# Fitting a minibinder to PurQ, mutation by mutation

How can a small protein cover a greasy patch that has charged groups all around it? Burying nonpolar side chains generally helps proteins associate, but taking water away from a charge is costly unless a polar partner replaces it. This site on phosphoribosylformylglycinamidine synthase subunit PurQ, from Chelativorans sp., poses that problem, with tyrosines and aliphatic side chains lying among arginines and acidic residues.

Target sequence: MKSAVIQLPGLNRDRDMIAALTKISGQAPVTVWQTETELPEVDLIVIPGGFSYGDYLRCGAIAARMPVMKAVAEKAAKGVLVIGVCNGFQILLEAGLLPGALMRNASLKFVCREVKLQVANANTAFTRAYAPGQIIRCPVAHHDGNFFAAPETLARIEGEGQVAFRYAEGTNPNGSINDIAGIVNGAGNVLGLMPHPENLVEAAHGGTDGRALFESVLGRAA

The starting design is a 76-residue minibinder with three helices: QRPYLTDPRDRRDARILVEVAEAALAADGGRDPELEFFRRWLIAALGDSDEDLDDLAAEYERRAPDFERARIARQQ

The predicted pose of the binder on its target:
């Protein structure tokens, strides 16, 4: 599987994503720099997470305007798989590739902890290696992870099976509406999620619950 | 007190973001208050203006509800 990891300003978890993709697919992703206007032929594009600059976590609004994001949108429109994690999820929302918005955490505080997720739809390109309704553990680290959508948009997201993951067992860390932790677009080829599955792909991480997300993209069934 | 950006990679990246924000604001006739606010923050964090980072953080908290409403409106 050929993949690309997008380098955008302020992101610092690209290394973890590169390591996860290399380990699971056996092929290192191509790194695509923020100023590039074209992407290579790839099966998967990943926008990794990380901290933006301190208290102005909204740099994703600016990063979504980078020339490389136009290329990402063009590839997504042609059906290429796209994943955005944490800050990458924010960037996908700001670029209009996913519905809804991320708001400040309901507590107005940074959260850094392990949450529980339910696989709300195991029939997506990103979840087919999970069992339906499977509960997984996954870390979060963010200030602005509170997902919101207006009523009509939310009804569509829920009614069309676009919720891939929900926070489970009372572990919603940020106030996201309906416990939504990750969504896909209408075409099913763009995923955004707040938790970091790339930090749970080998035993040294303390668990492997994130691994099946990457195996799903490789087209392997669990 | 909020620290200025000191790491050369962070400083380079912040300058790129300022350029992108300026181009986007020029194309939109300066009509995106959230984008303009984060442009101001980046310039201050680079040490390229006299704006106090703590004052900007306080301004953000006052304006965040309006920014959030505009964000929701754009996504519909």
């Amino acid at each position: 599987m050929k993949s690309a990891v997008i380098q955008l300003p302020g992101l610092n978890r690209d290394r973890d994503m590169i390591a996860a993709l290399t380990k699971i697919s056996g092929q290192a992703p191509v790194t695509v720099w923020q100023t590039e206007t074209e992407l290579p032929e790839v099966d998967l594009i990943v926008i990794p997470g990380g901290f933006s600059y301190g208290d102005y976590l909204r740099c994703g609004a600016i990063a979504a305007r980078m020339p490389v994001m136009k290329a990402v949108a063009e590839k997504a429109a042609k059906g290429v798989l796209v994943i955005g994690v944490c800050n990458g999820f924010q960037i996908l929302l700001e670029a209009g590739l996913l519905p809804g918005a991320l708001m400040r955490n309901a507590s107005l505080k940074f959260v850094c902890r392990e949450v529980k997720l339910q696989v709300a739809n195991a029939n997506t390109a990103f979840t087919r290696a999970y069992a339906p309704g499977q509960i997984i553990r996954c870390p979060v680290a963010h200030h602005d992870g509170n997902f919101f959508a207006a009523p009509e948009t939310l009804a569509r997201i829920e009614g069309e099976g676009q919720v891939a993951f929900r926070y489970a067992e009372g572990t919603n860390p940020n106030g996201s509406i309906n416990d939504i932790a990750g969504i896909v677009n209408g075409a099913g080829n763009v995923l955004g999620l707040m938790p970091h599955p790339e930090n749970l792909v080998e035993a040294a991480h303390g668990g492997t619950d994130g691994r099946a997300l990457f195996e799903s993209v490789l087209g392997r069934a669990a | 007190q909020r620290p200025y950006l000191t790491d050369p990679r962070d400083r380079r990246d912040a300058r790129i973001l300022v350029e992108v924000a300026e181009a986007a604001l020029a194309a939109d006739g300066g009509r995106d208050p959230e984008l303009e606010f984060f442009r101001r923050w980046l310039i201050a964090a680079l040490g390229d203006s006299d704006e106090d980072l703590d004052d900007l953080a306080a301004e953000y908290e006052r304006r965040a509800p309006d920014f959030e409403r505009a964000r929701i409106a754009r996504q519909q």

Each candidate is compared with the working design, the best variant up to that point. All structures and outcomes here are computed predictions, and none has been checked by experiment.

## 1. D7G/E61Y

Binder Asp7, in the opening loop, has no lasting target contact, while Glu61 in helix 3 forms a salt bridge with target Arg104. What do glycine and tyrosine do in their places?

Prediction: The pair is computed to be neutral and is set aside. Gly7 makes no lasting contact either, and Tyr61 trades the salt bridge for packing against target Tyr56. Gains and losses may cancel.

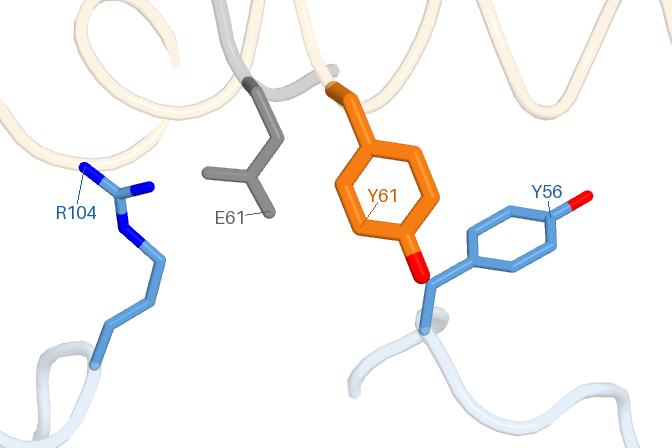
E61Y with target Tyr56 and Arg104, showing the old side chain in gray, the new one in orange and target residues in blue. Dashes in these pictures mark polar contacts in a single prediction; the description keeps to bonds found in a majority of the models.

## 2. F38I/W41F

In binder helix 2, Phe38 rests against target Arg58, and Trp41 against target Tyr56. What happens when both become smaller?

Prediction: This candidate is a better predicted binder and becomes the working design. Ile38 touches target Leu57, Arg58 and Ile62, while Phe41 meets target Tyr56 and Leu57. The smaller side chains seem to fit this hydrophobic surface more closely, though neither can be credited alone.

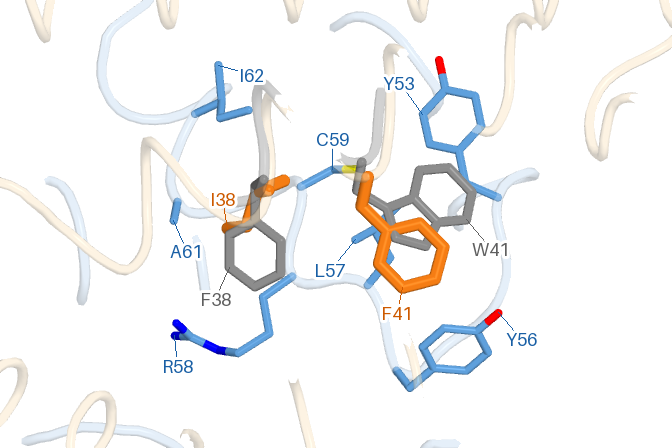
F38I/W41F with target Tyr53, Tyr56, Leu57, Arg58 and Ile62.

## 3. Q75Y

Binder Gln75, at the end of helix 3, lies against target Gly100 and hydrogen-bonds to its backbone. How does tyrosine compare?

Prediction: Binding is about equally likely, by the model, so glutamine stays. Tyr75 hydrogen-bonds to the backbone of target Gly100, Ala101 and Phe148 and touches target Ala150. Binder Glu61 loses its salt bridge to target Arg104, perhaps offsetting the gain.

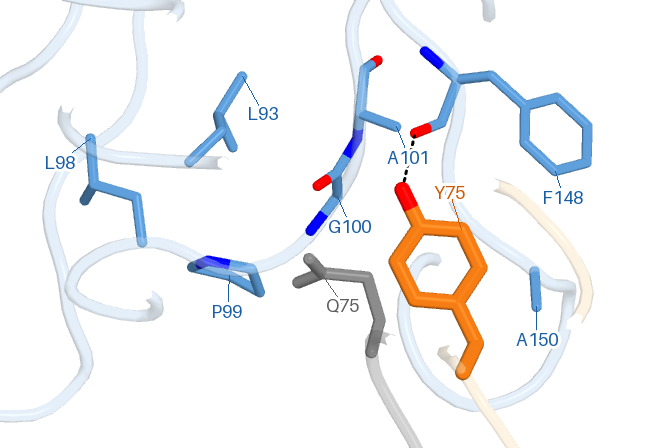
Q75Y with target Gly100, Ala101, Phe148 and Ala150.

## 4. R71W

Binder Arg71 in helix 3 touches target Ala101 and the like-charged Arg58, and hydrogen-bonds to the backbone of target Leu102. What follows from putting tryptophan here?

Prediction: The mutation is computed to be strongly unfavorable and is dropped. The binder can no longer be placed reliably, so its new contacts are unknown. A broad, rigid ring may not fit where a slender, flexible arginine does.

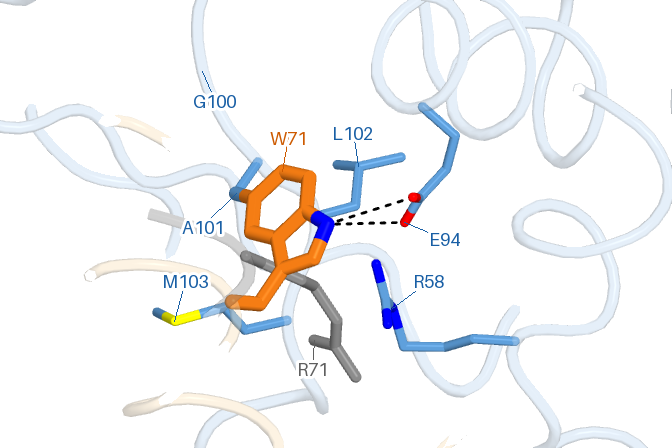
R71W with target Arg58, Glu94, Ala101 and Leu102.

## 5. I16L

Binder Ile16 in helix 1 contacts target Pro9 and Gln34. Does a switch to its isomer matter?

Prediction: Leucine gives a poorer predicted binder, and isoleucine is retained. Leu16 leaves target Pro9 and sits against target Gln34, Thr35 and Met66, while binder Asp13 loses its hydrogen bond to the backbone of target Gly10. The different branching probably changes how helix 1 is seated.

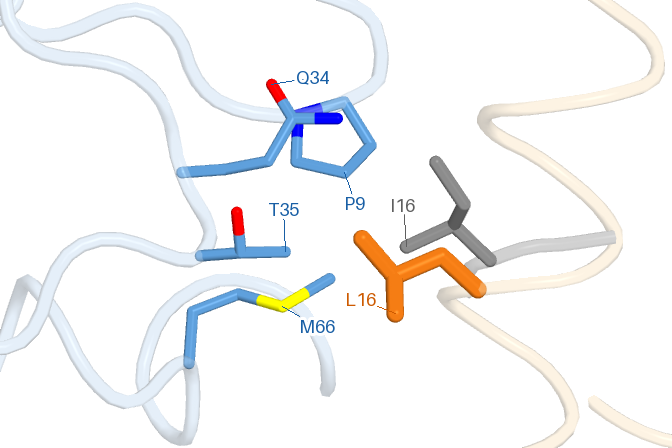
I16L with target Pro9, Gln34, Thr35 and Met66.

## 6. Y60R/R71D

In binder helix 3, Tyr60 leans on target Arg104, and Arg71 contacts target Arg58, Ala101 and Leu102. What comes of adding one charge and reversing another?

Prediction: The computed effect is negligible, and the working design stands. Asp71 forms a salt bridge with target Arg58 but nears the acidic target Glu94. Arg60 pairs with target Asp144 and touches target Tyr56, but lies beside target Arg104. Each new charge meets both attraction and repulsion, which may balance.

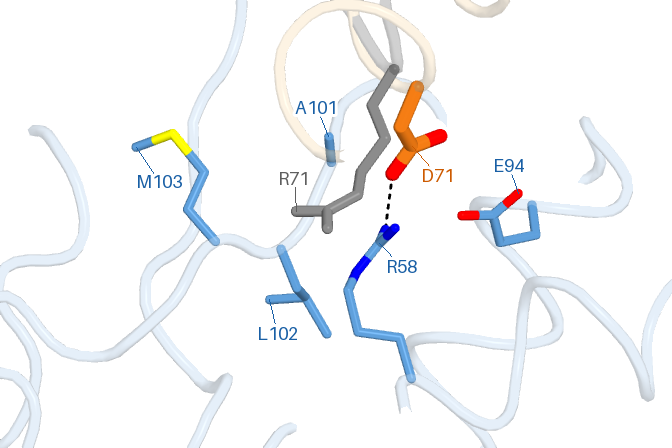
R71D with target Arg58, Glu94, Ala101 and Leu102.

## 7. A21M

Binder Ala21 in helix 1 sits against target Ile62. How does a longer hydrophobic side chain fare?

Prediction: This candidate is far less likely to bind, by the model, and is discarded. No dependable bound arrangement emerges. The likely cause is crowding, with room for little more than a methyl group against target Ile62.

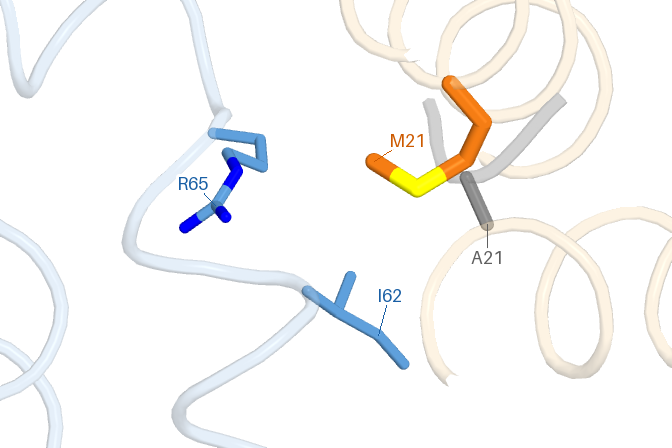
A21M with target Ile62 and Arg65.

## 8. V20F/Q75F

Binder Val20 in helix 1 touches target Ile62, Arg65 and Met66, and binder Gln75 hydrogen-bonds to target Gly100. What if both become phenylalanine?

Prediction: The result is a comparable predicted binder, and neither mutation is kept. Phe20 has the same partners as valine, while Phe75 exchanges target Gly100 for packing against target Ala101. The rings appear to add little overall, although opposing effects could be hidden.

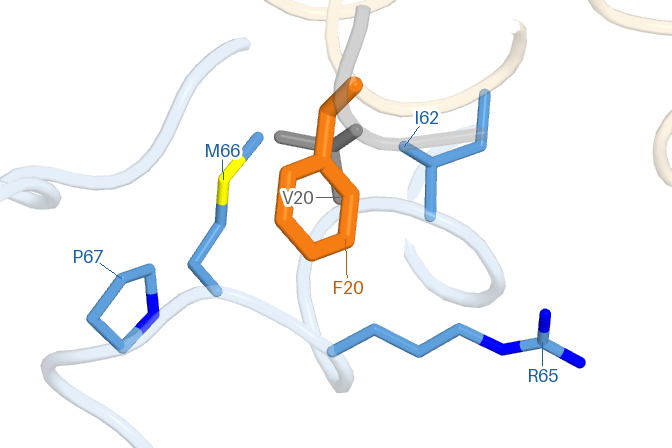
V20F with target Ile62, Arg65, Met66 and Pro67.

## 9. A21Y/L42F

Binder Ala21 faces target Ile62, and Leu42 in helix 2 rests on target Tyr53. How does the interface respond to aromatic rings at both positions?

Prediction: The pair is computed to be highly unfavorable and is rejected. The model finds no convincing placement for the binder. Crowding at position 21 would agree with candidate 7, but the effect of L42F cannot be separated.

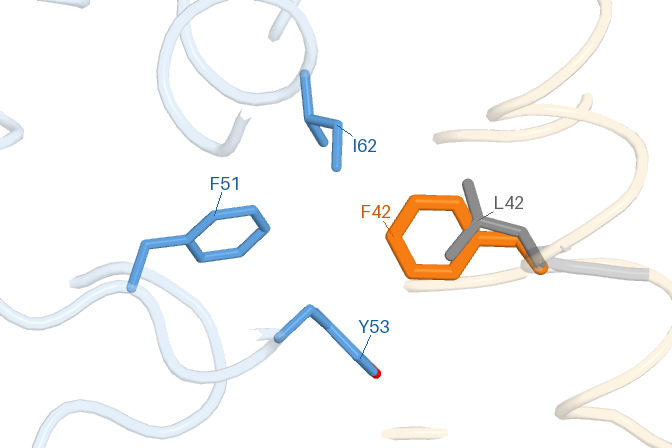
L42F with target Phe51, Tyr53 and Ile62, the old binder overlaid on the new pose.

## 10. V20M

Binder Val20 lies across target Ile62, Arg65 and Met66. What does methionine do there?

Prediction: By the model, this candidate is less likely to bind, so valine remains. Met20 keeps the same neighbors, but binder Leu17 loses target Tyr53 and binder Ile38 loses target Arg58. Candidate 8 has a bulky residue here and those same losses without a penalty, so neither size nor contacts explain the result. The cost of ordering a flexible methionine is one possibility.

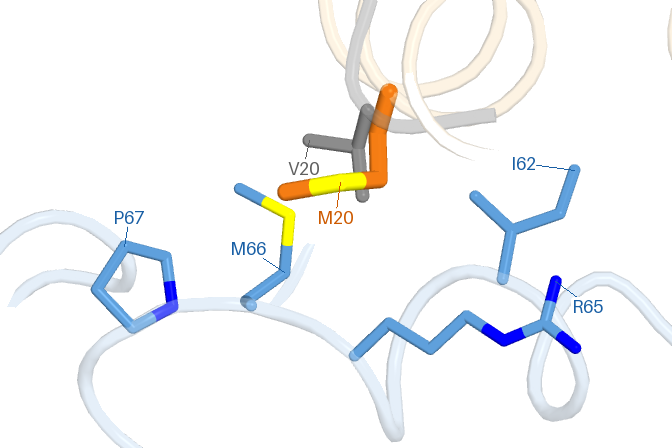
V20M with target Ile62, Arg65, Met66 and Pro67.

## 11. L35I/Y60E

Binder Leu35 in helix 2 contacts target Ile62, and binder Tyr60 contacts target Arg104. What is the combined effect of isoleucine and glutamate?

Prediction: Together they are computed to be about neutral and are not carried forward. Ile35 touches target Ala61 and Ile62, and Glu60 forms salt bridges with target Arg58 and Arg104. Possibly offsetting this, binder Asp32 loses its bridge to target Arg65, and binder Glu34 approaches the like-charged target Glu94.

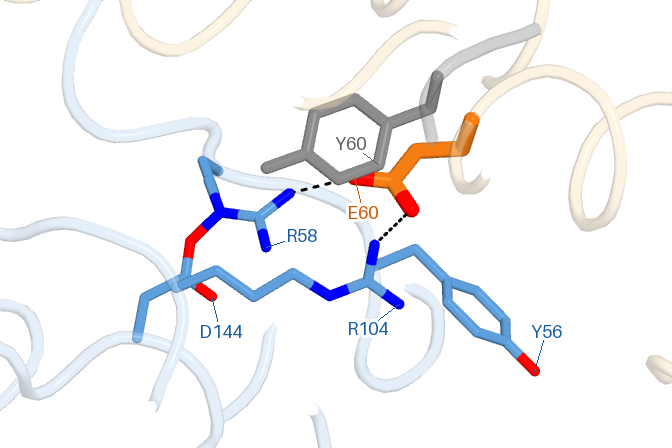
Y60E with target Tyr56, Arg58, Arg104 and Asp144.

## 12. A21Y

Binder Ala21 touches target Ile62. What does tyrosine do here when binder Leu42 is left alone?

Prediction: The candidate is a far poorer predicted binder and is set aside. Again the bound arrangement is uncertain. A21Y is thus enough for a penalty like that of candidate 9, supporting the idea that space here is tight.

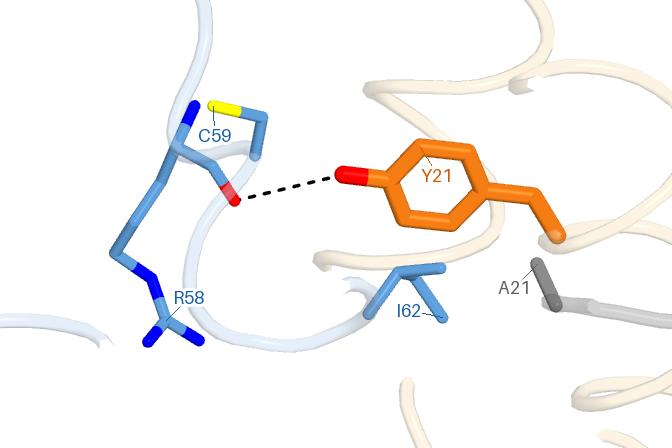
A21Y with target Arg58, Cys59 and Ile62.

## 13. R9K

Binder Arg9 in helix 1 has no consistent partner on the target. Does exchanging it for lysine change anything?

Prediction: The mutation is computed to be favorable and joins the working design. Lys9 keeps the positive charge and only grazes target Leu11, so the contacts do not explain the improvement.

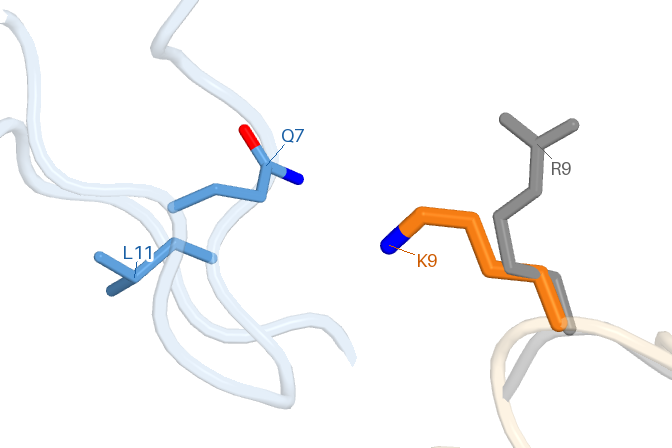
R9K with target Gln7 and Leu11.

## 14. Q75N

Binder Gln75 now simply rests against target Gly100. What if its side chain is shortened by one carbon?

Prediction: The candidate is no more or less likely to bind, by the model, and is not adopted. Asn75 hydrogen-bonds to the backbone of target Leu93, Leu98 and Gly100. These bonds may merely replace bonds to water, and binder Arg2 meanwhile loses contact with target Tyr56.

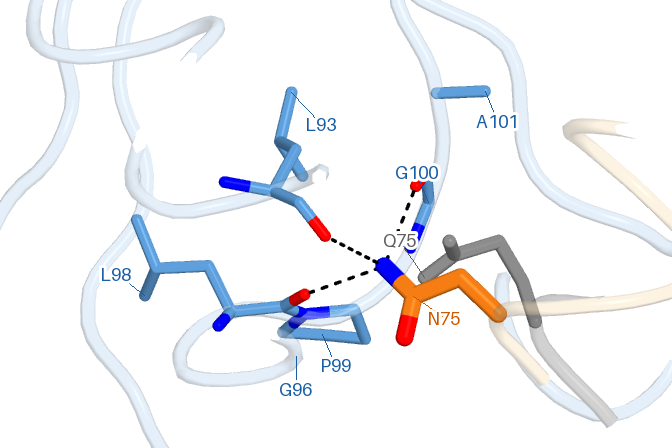
Q75N with target Leu93, Leu98 and Gly100.

## 15. L35I

Binder Leu35 lies against target Ile62. How does isoleucine perform as a single mutation?

Prediction: It gives a slightly better predicted binder, which becomes the working design. Ile35 still touches target Ile62, and target Tyr56 gains contact with binder Phe41 while losing binder Arg2. A subtle repacking of helix 2 may be responsible. Candidate 11 also carries Y60E and lacks R9K, either of which could obscure so small a gain.

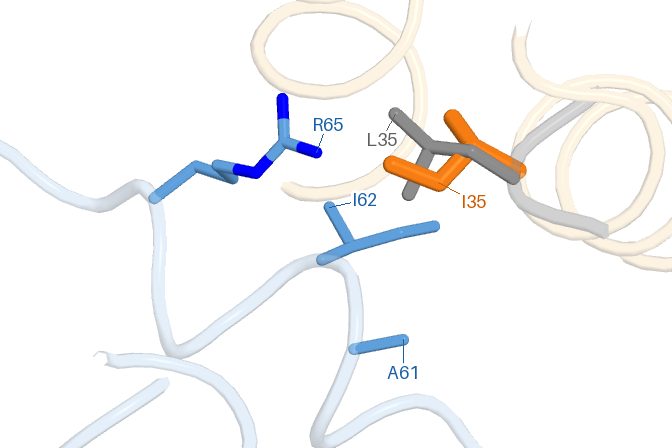
L35I with target Ala61, Ile62 and Arg65.

## 16. A27K/Q75N

Binder Ala27 in helix 1 makes no sustained target contact, and binder Gln75 touches target Gly100. What do lysine and asparagine do together?

Prediction: The pair is computed to make little difference, leaving the working design unchanged. Lys27 finds no regular partner, and Asn75 repeats its bonds to the target backbone. Any benefit may be offset as binder Glu34 and Ile38 lose contact with target Arg58.

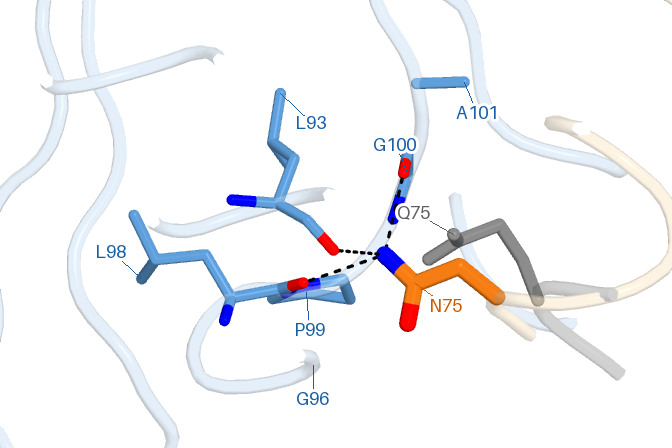
Q75N with target Leu93, Leu98, Gly100 and Ala101.

## 17. R2F/Y4K

In the binder's opening loop, Arg2 now has no stable target contact, and Tyr4 only brushes target Tyr53 and Gly54. What happens when the ring and the positive charge change places?

Prediction: The model finds this candidate more likely to bind, and both mutations are carried forward. Phe2 settles against target Tyr56, while Lys4 just skims target Tyr53. The backbone of binder Pro3 now hydrogen-bonds to target Tyr53, which loses contacts with helix 1, and binder Ala57 and Glu61 hydrogen-bond to target Tyr56. A closer fit around these tyrosines is a plausible cause, but neither mutation is tested alone.

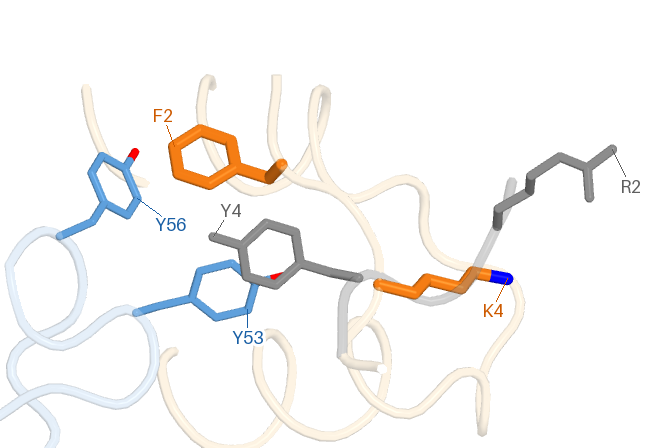
R2F/Y4K with target Tyr53 and Tyr56, the old binder overlaid on the new pose.

## 18. A64L

Binder Ala64 in helix 3 touches target Arg104. What is the effect of enlarging it to leucine?

Prediction: The candidate is an equivalent predicted binder, so alanine stays. Leu64 also lies against target Arg104, whose flexible side chain may accommodate either size.

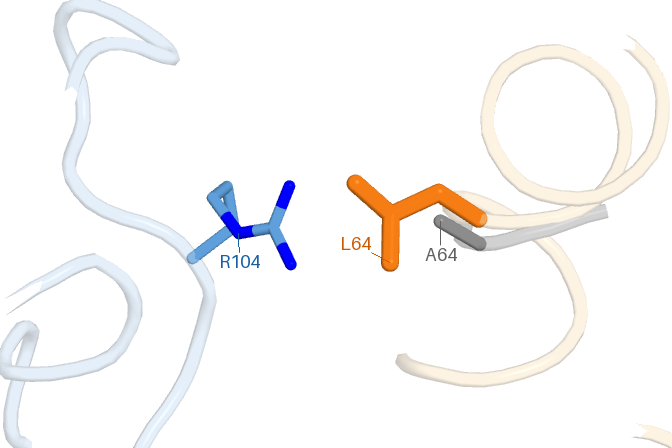
A64L with target Arg104.

## The resulting design

The best design overall carries R2F/Y4K/R9K/L35I/F38I/W41F. It is a far better predicted binder than the start, and its interface is modelled with confidence.

Final sequence: QFPKLTDPKDRRDARILVEVAEAALAADGGRDPEIEFIRRFLIAALGDSDEDLDDLAAEYERRAPDFERARIARQQ

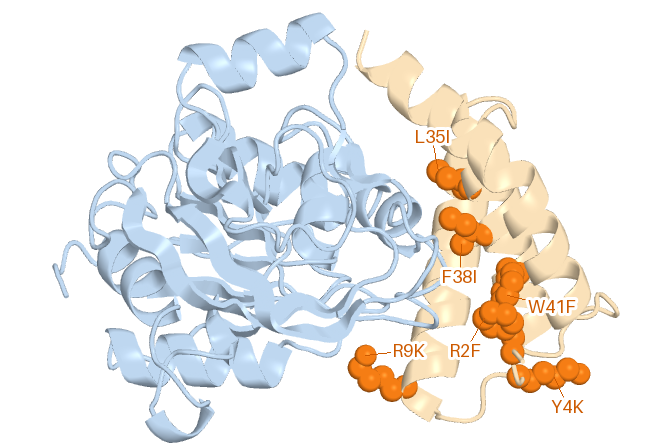
The whole final complex, with the target in pale blue, the binder in pale orange and side chains that differ from the start as orange spheres.

## What this target wants from a binder

The predictions favor closely fitted aliphatic side chains around target Ile62, supplied by binder Leu17, Val20, Ala21, Ile35 and Ile38, with Ile16 alongside on target Pro9 and Met66. At target Tyr53 and Tyr56 they favor aromatic packing, from binder Phe41 on both rings and Phe2 on the latter, though each phenylalanine arrives with a second mutation. Lysine is preferred to arginine at binder position 9, for reasons that remain unclear.

Around this center, the favored design matches charges. Binder Asp28 and Asp32 pair with target Arg65, binder Glu34 with target Arg58, binder Glu61 and Glu68 with target Arg104, and binder Arg74 with target Glu94. Binder Arg71 reaches the backbone of target Leu102, and binder Ile72 covers target Met103 and Phe148.

The predictions argue most strongly against a large side chain at binder position 21 or tryptophan at 71, and also against leucine at 16 or methionine at 20. Candidates with extra hydrogen bonds at 75 or new salt bridges at 60 show no net gain, so the model appears to favor a good nonpolar fit over further polar contacts.